# Mutations in a minibinder against an archaeal radical SAM protein

The target was an archaeal radical SAM core domain-containing protein.

Target sequence: MNNSNNNKDTIVYEAHGNLYLNITNRCTADCIFCLKRYSDGIYGYNLRLLKEPSLSEIIKQLSEHDLSKYEEVVFTGFGEPLVRLDDVLEITKWLTTRGISVRLDTSGHAKLLYPDRNVAEELAESGMKVISLSLNAQDANTYNQLCDPRYIKAYDKMLEFAKDISSSGIELRFTVVDLPIVDIEKCKKIADKYCAQFKVRHYGGSV

Starting binder: MPRMSLEEKASMFARLDAYFLRLGKKNGMSEETVRKKMRPIMRFFLEDEDDDEEEFERLLEKRLKEELRR

Modelled complex:
Amino acid sequence: MNNSNNNKDTIVYEAHGNLYLNITNRCTADCIFCLKRYSDGIYGYNLRLLKEPSLSEIIKQLSEHDLSKYEEVVFTGFGEPLVRLDDVLEITKWLTTRGISVRLDTSGHAKLLYPDRNVAEELAESGMKVISLSLNAQDANTYNQLCDPRYIKAYDKMLEFAKDISSSGIELRFTVVDLPIVDIEKCKKIADKYCAQFKVRHYGGSV
Amino acid sequence: MPRMSLEEKASMFARLDAYFLRLGKKNGMSEETVRKKMRPIMRFFLEDEDDDEEEFERLLEKRLKEELRR
Repeated sequence: MNNSNNNKDTIVYEAHGNLYLNITNRCTADCIFCLKRYSDGIYGYNLRLLKEPSLSEIIKQLSEHDLSKYEEVVFTGFGEPLVRLDDVLEITKWLTTRGISVRLDTSGHAKLLYPDRNVAEELAESGMKVISLSLNAQDANTYNQLCDPRYIKAYDKMLEFAKDISSSGIELRFTVVDLPIVDIEKCKKIADKYCAQFKVRHYGGSV
Repeated sequence: MPRMSLEEKASMFARLDAYFLRLGKKNGMSEETVRKKMRPIMRFFLEDEDDDEEEFERLLEKRLKEELRR
């Protein structure tokens, strides 16, 4: 593990048997409960980026790890990985050709970011194994109150993306945080409709 | 040291707590239910073992009153 300086910004970090990628701090929502509002990082790592890393820098840092010891490599961090879709695709291909399982944690705004692309198919072709999609609420009104997305129809388009993922062969997981006004039972019923795994996340840095 | 002070933690949580108290009321949720759901979130802000929980509660009460006056 290459953790020689915890004060500098972190691109690659490890926790709980996984390796995590923090490749951007750009977001497509301004969720009231987002950790970025209340912390500089997680697990002792500083996730605020002074500069977005190049693809070559990300690959270099990944190469410095024994990737075989990790269950997954996960796109997550203090931003929305899909704003860097072409890099996500390239990194995923690089990892999967080396036999590494890859997961993407995303707000699911791909159809709004890239209306002329079939992002779920591109992710499936890259070898993406699991997409964990932040459902967060039982309906668009509640979603908008909690997440303040940049796009008017973000909730509905996120569910359309979920349908694309379901058709692609990638394993779909929905996540929510158990916040006031979130109806867990209704969220679970939505997950069931998509044949998705459903996970209620503890708030903050616990896994 | 880049970690938040106890005063900063209390202030940030108070804004979040006030937001959910107002939102819960708007959605017909009792104040008791909102506070119960917010307690695990409060624990995140107090995750540091050095944090004085009693002092945090005092600071939180003061800041929450200020937030709710708006």

Every structure, and every gain, loss or tie described here, was computed rather than measured.

## The N-terminus and the end of helix 1

Step 1 changed the binder's arginine 3 to asparagine, asparagine 27 to tyrosine, threonine 33 to glutamine and arginine 69 to lysine. Only Asn27 had a steady contact, with target Ile181. The model expected binding to rise, and this variant became the reference. Tyr27 kept that contact and hydrogen-bonded to target Thr142, plausibly through its longer reach, although no mutation was isolated.

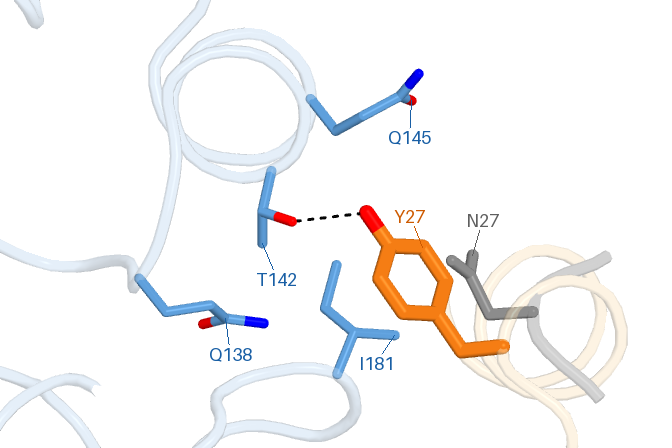
Asparagine 27 (gray) to tyrosine (orange), with target Thr142, Gln145 and Ile181 (blue). Here and below, any dashes link polar atoms that lie close in one sampled model; a bond that most other predictions lack is treated as absent in the text.

Step 2 changed methionine 1, which lay against target Tyr38, to proline, and glutamate 8, which lacked stable contacts, to glutamine. The prediction suggested far poorer binding, and both were dropped. The variant could not be placed reliably, leaving the cause unclear.

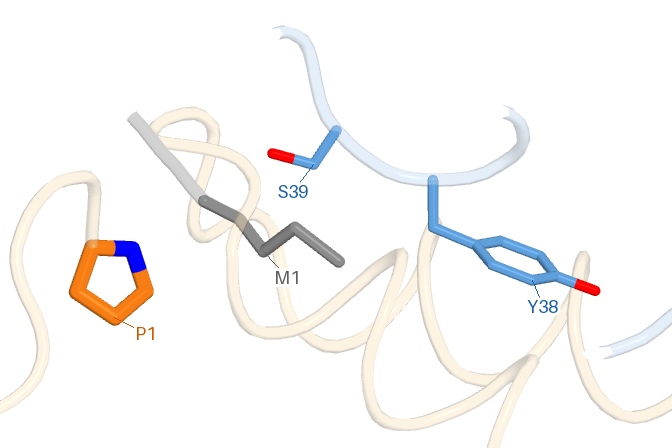
Methionine 1 to proline, overlaid on the reference pose, with target Tyr38 and Ser39.

## Contacts along helices 1 and 2

Step 3 changed leucine 6, which had no lasting contact, to lysine, and phenylalanine 44, which met target Leu35, Tyr203 and Gly204, to glutamine. Predicted binding moved upward, giving a new reference. Gln44 hydrogen-bonded to target His202, and the pose shifted. Binder Asn3 engaged the target's Gly41–Tyr45 loop, while binder Met1 and Phe45 left target Tyr38. The new polar contacts may have outweighed the lost packing.

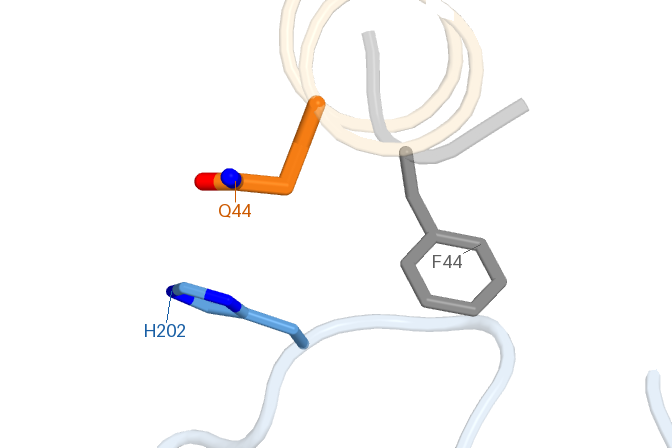
Phenylalanine 44 to glutamine in the new pose, with target His202.

Step 4 changed arginine 15, which grazed target Tyr38, to glutamine, and leucine 23, which rested on target Gln145 and Ile181, to serine. Modelled binding was about equivalent to the reference, which was retained. Ser23 only brushed those residues, but binder Tyr27 gained a hydrogen bond to target Gln145, perhaps compensating.

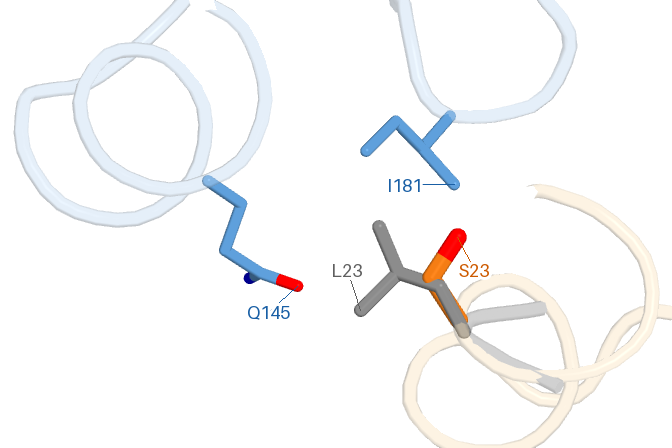
Leucine 23 to serine, with target Gln145 and Ile181.

Step 5 changed asparagine 3 to arginine, isoleucine 41 to serine, arginine 43 to glutamate and lysine 69 to arginine. Asn3 had hydrogen-bonded to the target backbone from Ile42 to Tyr45, and Ile41 had contacted target Leu179 and Tyr203; the others lacked steady partners. By prediction, this variant may well bind far less avidly, and it was discarded. No dependable pose emerged, possibly because both a polar and a hydrophobic anchor were disturbed.

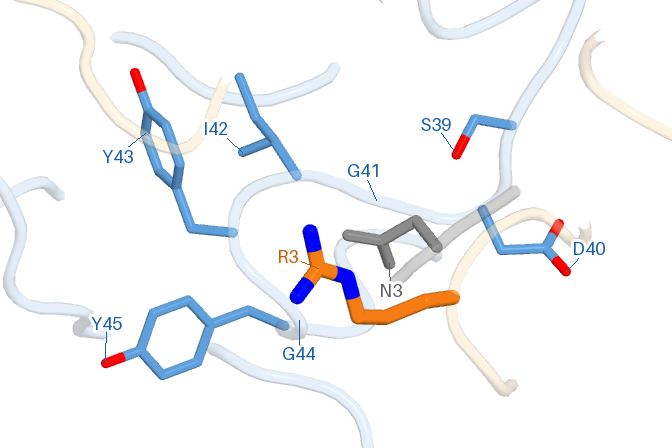
Asparagine 3 to arginine, with target Ser39 through Tyr45.

Step 6 changed methionine 1 to proline, tyrosine 19 to phenylalanine and serine 30 to threonine. Met1 had skimmed target Gly44, Tyr19 had touched target Ile32 and hydrogen-bonded to the backbone of target Gln145, and Ser30 had no stable partner. The model expected binding to fall sharply, so the reference stood. Placement was uncertain. Phenylalanine lacks tyrosine's hydroxyl, but this step could not assign a cause.

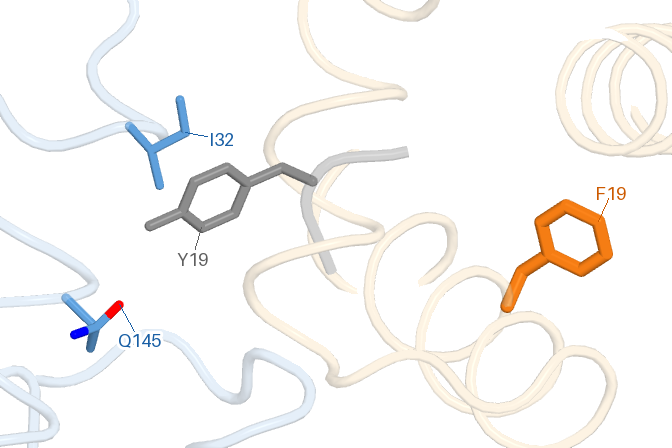
Tyrosine 19 to phenylalanine, overlaid on the reference pose, with target Ile32 and Gln145.

## The hydrophobic patch at target Leu179

Step 7 changed phenylalanine 20 to leucine and isoleucine 41 to aspartate. Phe20 had covered target Leu146, Leu179, Pro180 and Ile181, beside Ile41 on target Leu179 and Tyr203. The calculation suggested much poorer binding, and neither was kept. No credible complex formed; a charge against this nonpolar surface was probably costly, and leucine may have underfilled it.

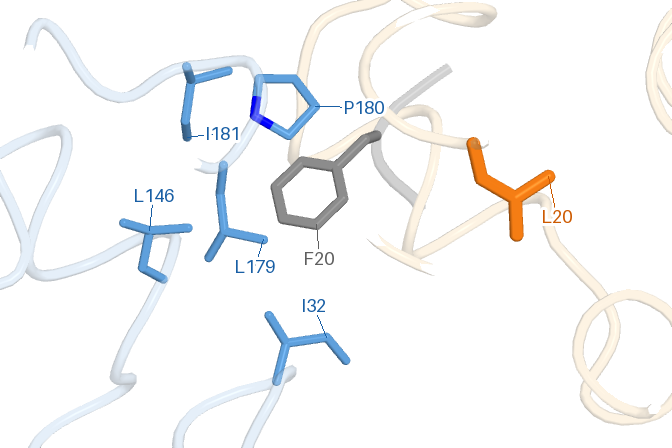
Phenylalanine 20 to leucine, overlaid on the reference pose, with target Leu146 and Leu179 through Ile181.

Step 8 changed arginine 15 to lysine, leucine 16 to methionine, phenylalanine 20 to lysine and glutamine 44 to methionine. Besides the Arg15 and Phe20 contacts, this involved Leu16 on target Ile32, Phe33 and Tyr203, and Gln44 on target His202. Predicted binding went steeply downward, and the set was rejected. The pose was unresolved. Lysine likely suited the hydrophobic patch poorly, and methionine could not replace glutamine's hydrogen bond.

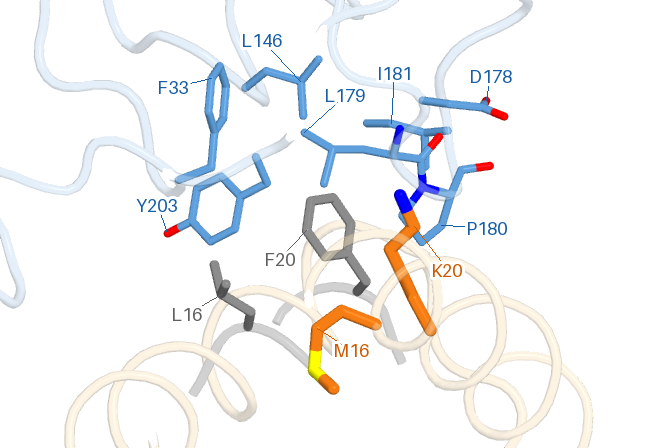
Phenylalanine 20 to lysine and leucine 16 to methionine, overlaid on the reference pose, with target Phe33, Leu146, Leu179 and Tyr203.

Step 9 changed arginine 15 to leucine, phenylalanine 20 to tyrosine, isoleucine 41 to methionine and glutamine 44 to lysine. The old residues had respectively approached target Tyr38, the Leu179 patch, Tyr203 and His202. Modelled binding was far weaker than for the reference, which remained. With no trustworthy pose, one could only infer that the patch might require a precise fit as well as hydrophobicity.

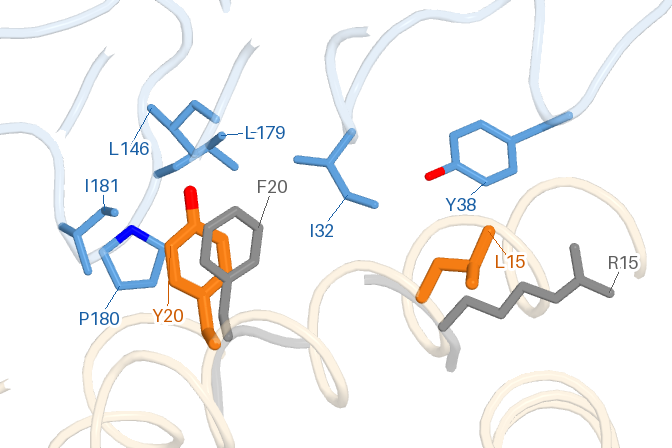
Phenylalanine 20 to tyrosine and arginine 15 to leucine, with target Tyr38, Leu146 and Leu179 through Ile181.

## The N-terminal loop and flanking contacts

Step 10 changed asparagine 3 to serine, leucine 23 to tryptophan, lysine 37 to arginine and phenylalanine 45 to proline. Asn3 had held the target loop and Leu23 had met target Gln145 and Ile181. Lys37 had formed a salt bridge with target Asp178, and Phe45 had contacted target Leu35, Tyr203 and Gly204. The variant was predicted to bind much less avidly and was set aside. It found no settled position; among several possible causes, proline could have disrupted helix 2.

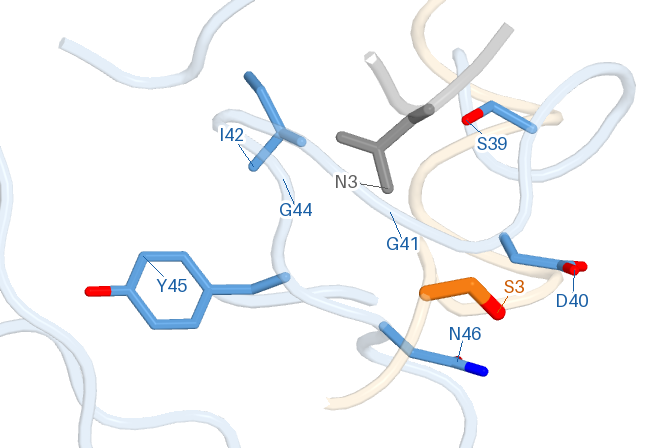
Asparagine 3 to serine, overlaid on the reference pose, with target Gly41, Ile42, Gly44 and Tyr45.

Step 11 changed asparagine 3, on the target loop, to arginine, and glutamine 44, on target His202, to glutamate. The model expected a large fall in binding, and the reference was unchanged. No reliable pose resulted. Asparagine's compact amide both donates and accepts hydrogen bonds, which arginine may have failed to mimic, although the new charge at 44 could also have contributed.

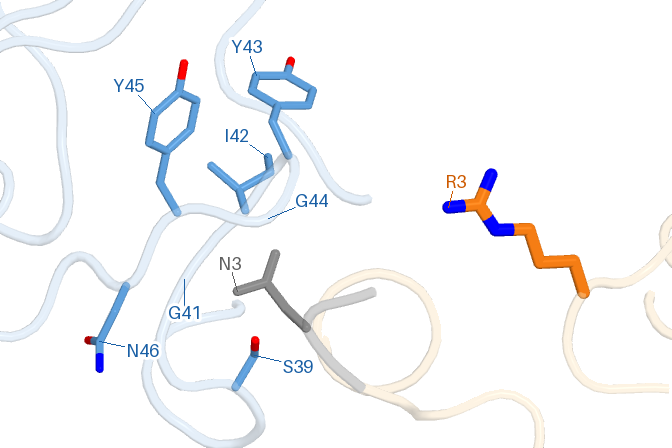
Asparagine 3 to arginine, overlaid on the reference pose, with target Gly41 through Asn46.

Step 12 changed tyrosine 19, on target Ile32 and Gln145, to phenylalanine, and leucine 23, on target Gln145 and Ile181, to alanine. The prediction suggested essentially unchanged binding, and the pair was not adopted. Phe19 kept target Ile32 but lost the hydrogen bond, Ala23 kept target Ile181, and binder Tyr27 again bonded to target Gln145. Losing the hydroxyl therefore seemed insufficient to explain step 6.

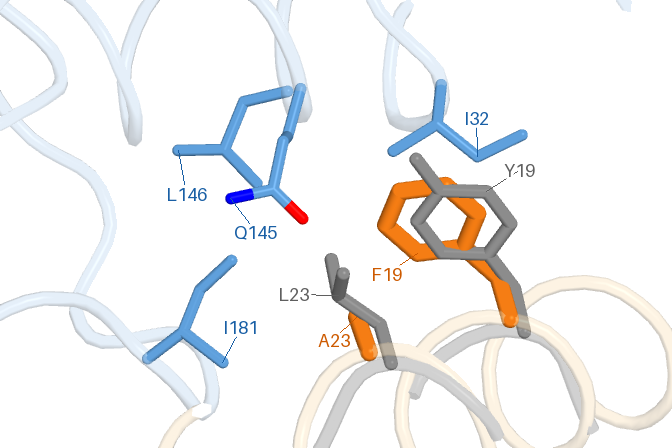
Tyrosine 19 to phenylalanine and leucine 23 to alanine, with target Ile32, Gln145 and Ile181.

Step 13 changed methionine 4 to phenylalanine, methionine 12 to valine, valine 34 to leucine and isoleucine 41 to alanine. Both methionines had contacted target Tyr38, Val34 target Pro180, and Ile41 target Leu179 and Tyr203. Computed binding turned strongly downward, and nothing was carried forward. The complex was poorly defined; shortening residues 12 and 41 may have left gaps around target Tyr203.

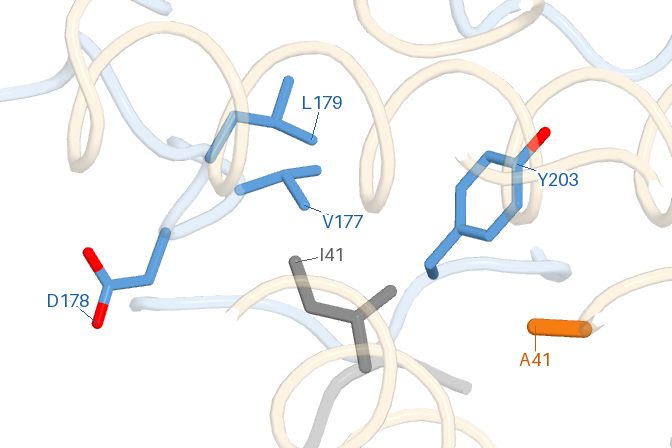
Isoleucine 41 to alanine, overlaid on the reference pose, with target Leu179 and Tyr203.

Step 14 changed leucine 16, leucine 23 and methionine 29 each to valine, and glutamine 44 to glutamate. Leu16 had met target Ile32, Phe33 and Tyr203, Leu23 and Met29 target Ile181, and Gln44 target His202. Against the reference, predicted binding was far weaker, and the variant was dropped. Its placement was doubtful. Valine is shorter and less helix-favoring than leucine, which may have loosened helix 1.

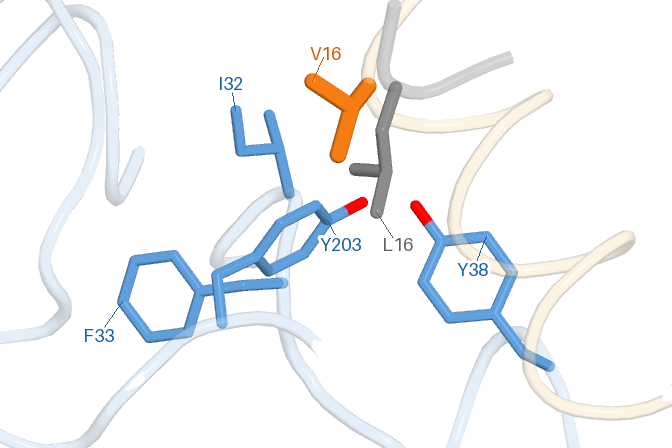
Leucine 16 to valine, with target Ile32, Phe33, Tyr38 and Tyr203.

Step 15 changed asparagine 3 to histidine, methionine 4 to isoleucine, tyrosine 27 to aspartate and lysine 37 to tyrosine. These had respectively engaged the target's Gly41–Tyr45 loop, Tyr38 and Ser39, Thr142 and Ile181, and Asp178. In the model, the variant may well bind far less avidly, so it was not kept. No convincing pose appeared, perhaps because several polar anchors were replaced together.

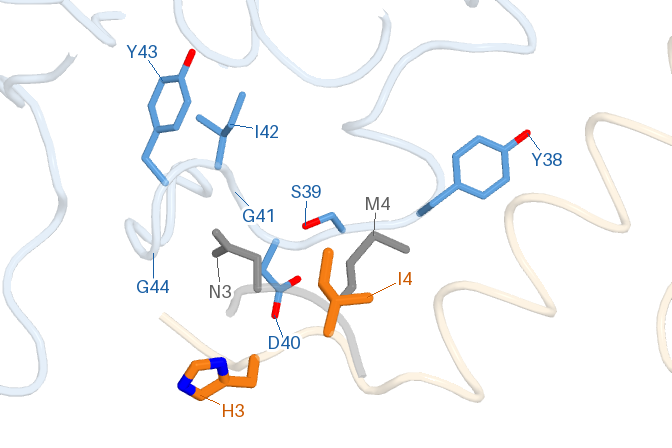
Asparagine 3 to histidine and methionine 4 to isoleucine, overlaid on the reference pose, with target Tyr38 through Gly44.

Step 16 changed methionine 1, which skimmed target Gly44, to proline, glutamate 47 to lysine and aspartate 50 to glycine. Neither acidic residue had a steady contact. The model expected binding to rise, and this became the reference. The mutated residues gained no contacts, but binder Asp48 now hydrogen-bonded to target His202, possibly helped by reduced negative charge nearby. Pro1 was evidently tolerated here, so the losses in steps 2 and 6 may have reflected the accompanying mutations or the different background.

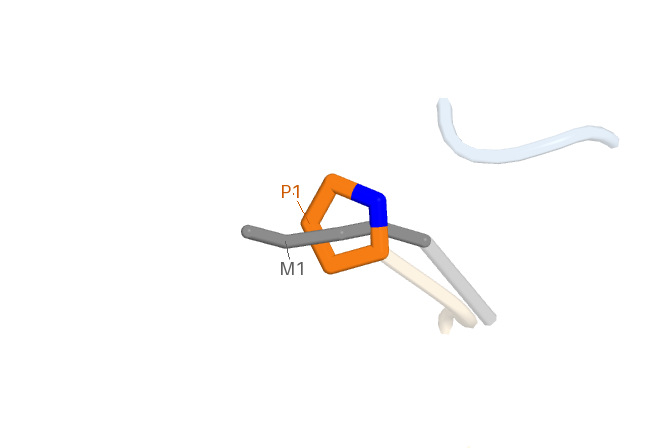
Methionine 1 to proline, with no target residue close enough to draw.

## The interface as a whole

The best design combined steps 1, 3 and 16. It had a confidently modelled interface and was predicted to bind far better than the starting binder.

Final binder: PPNMSKEEKASMFARLDAYFLRLGKKYGMSEEQVRKKMRPIMRQFLKDEGDDEEEFERLLEKRLKEELKR

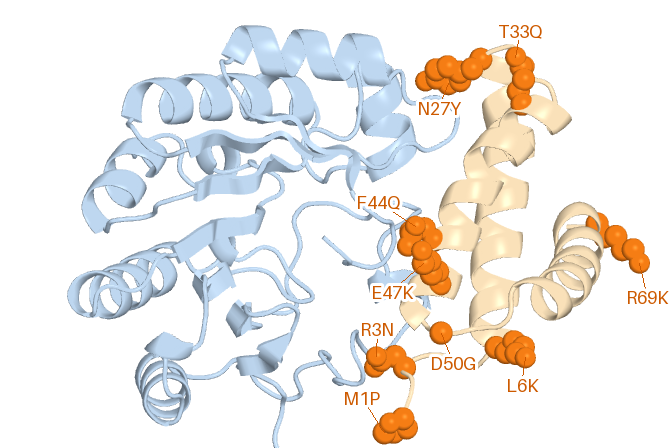
The final complex, with the target pale blue, the binder pale orange and mutated side chains as orange spheres.

The predictions favored a hydrophobic center: binder Met12 and Leu16 near target Tyr38 and Tyr203, Phe20 on target Leu146, Leu179 and Pro180, and Ile41 and Phe45 against target Tyr203. Around it, they favored hydrogen-bonding or charged side chains: binder Asn3 on the target's Asp40–Tyr45 loop, Tyr27 at target Thr142, Lys37 at target Asp178, and Gln44 and Asp48 at target His202.

Smaller residues at binder position 23, glutamine at 15 and phenylalanine at 19 were tolerated. The predictions argued against charging or reshaping the center and against replacing Asn3, Lys37 or Gln44, although these mutations always came in groups and their individual costs remained uncertain.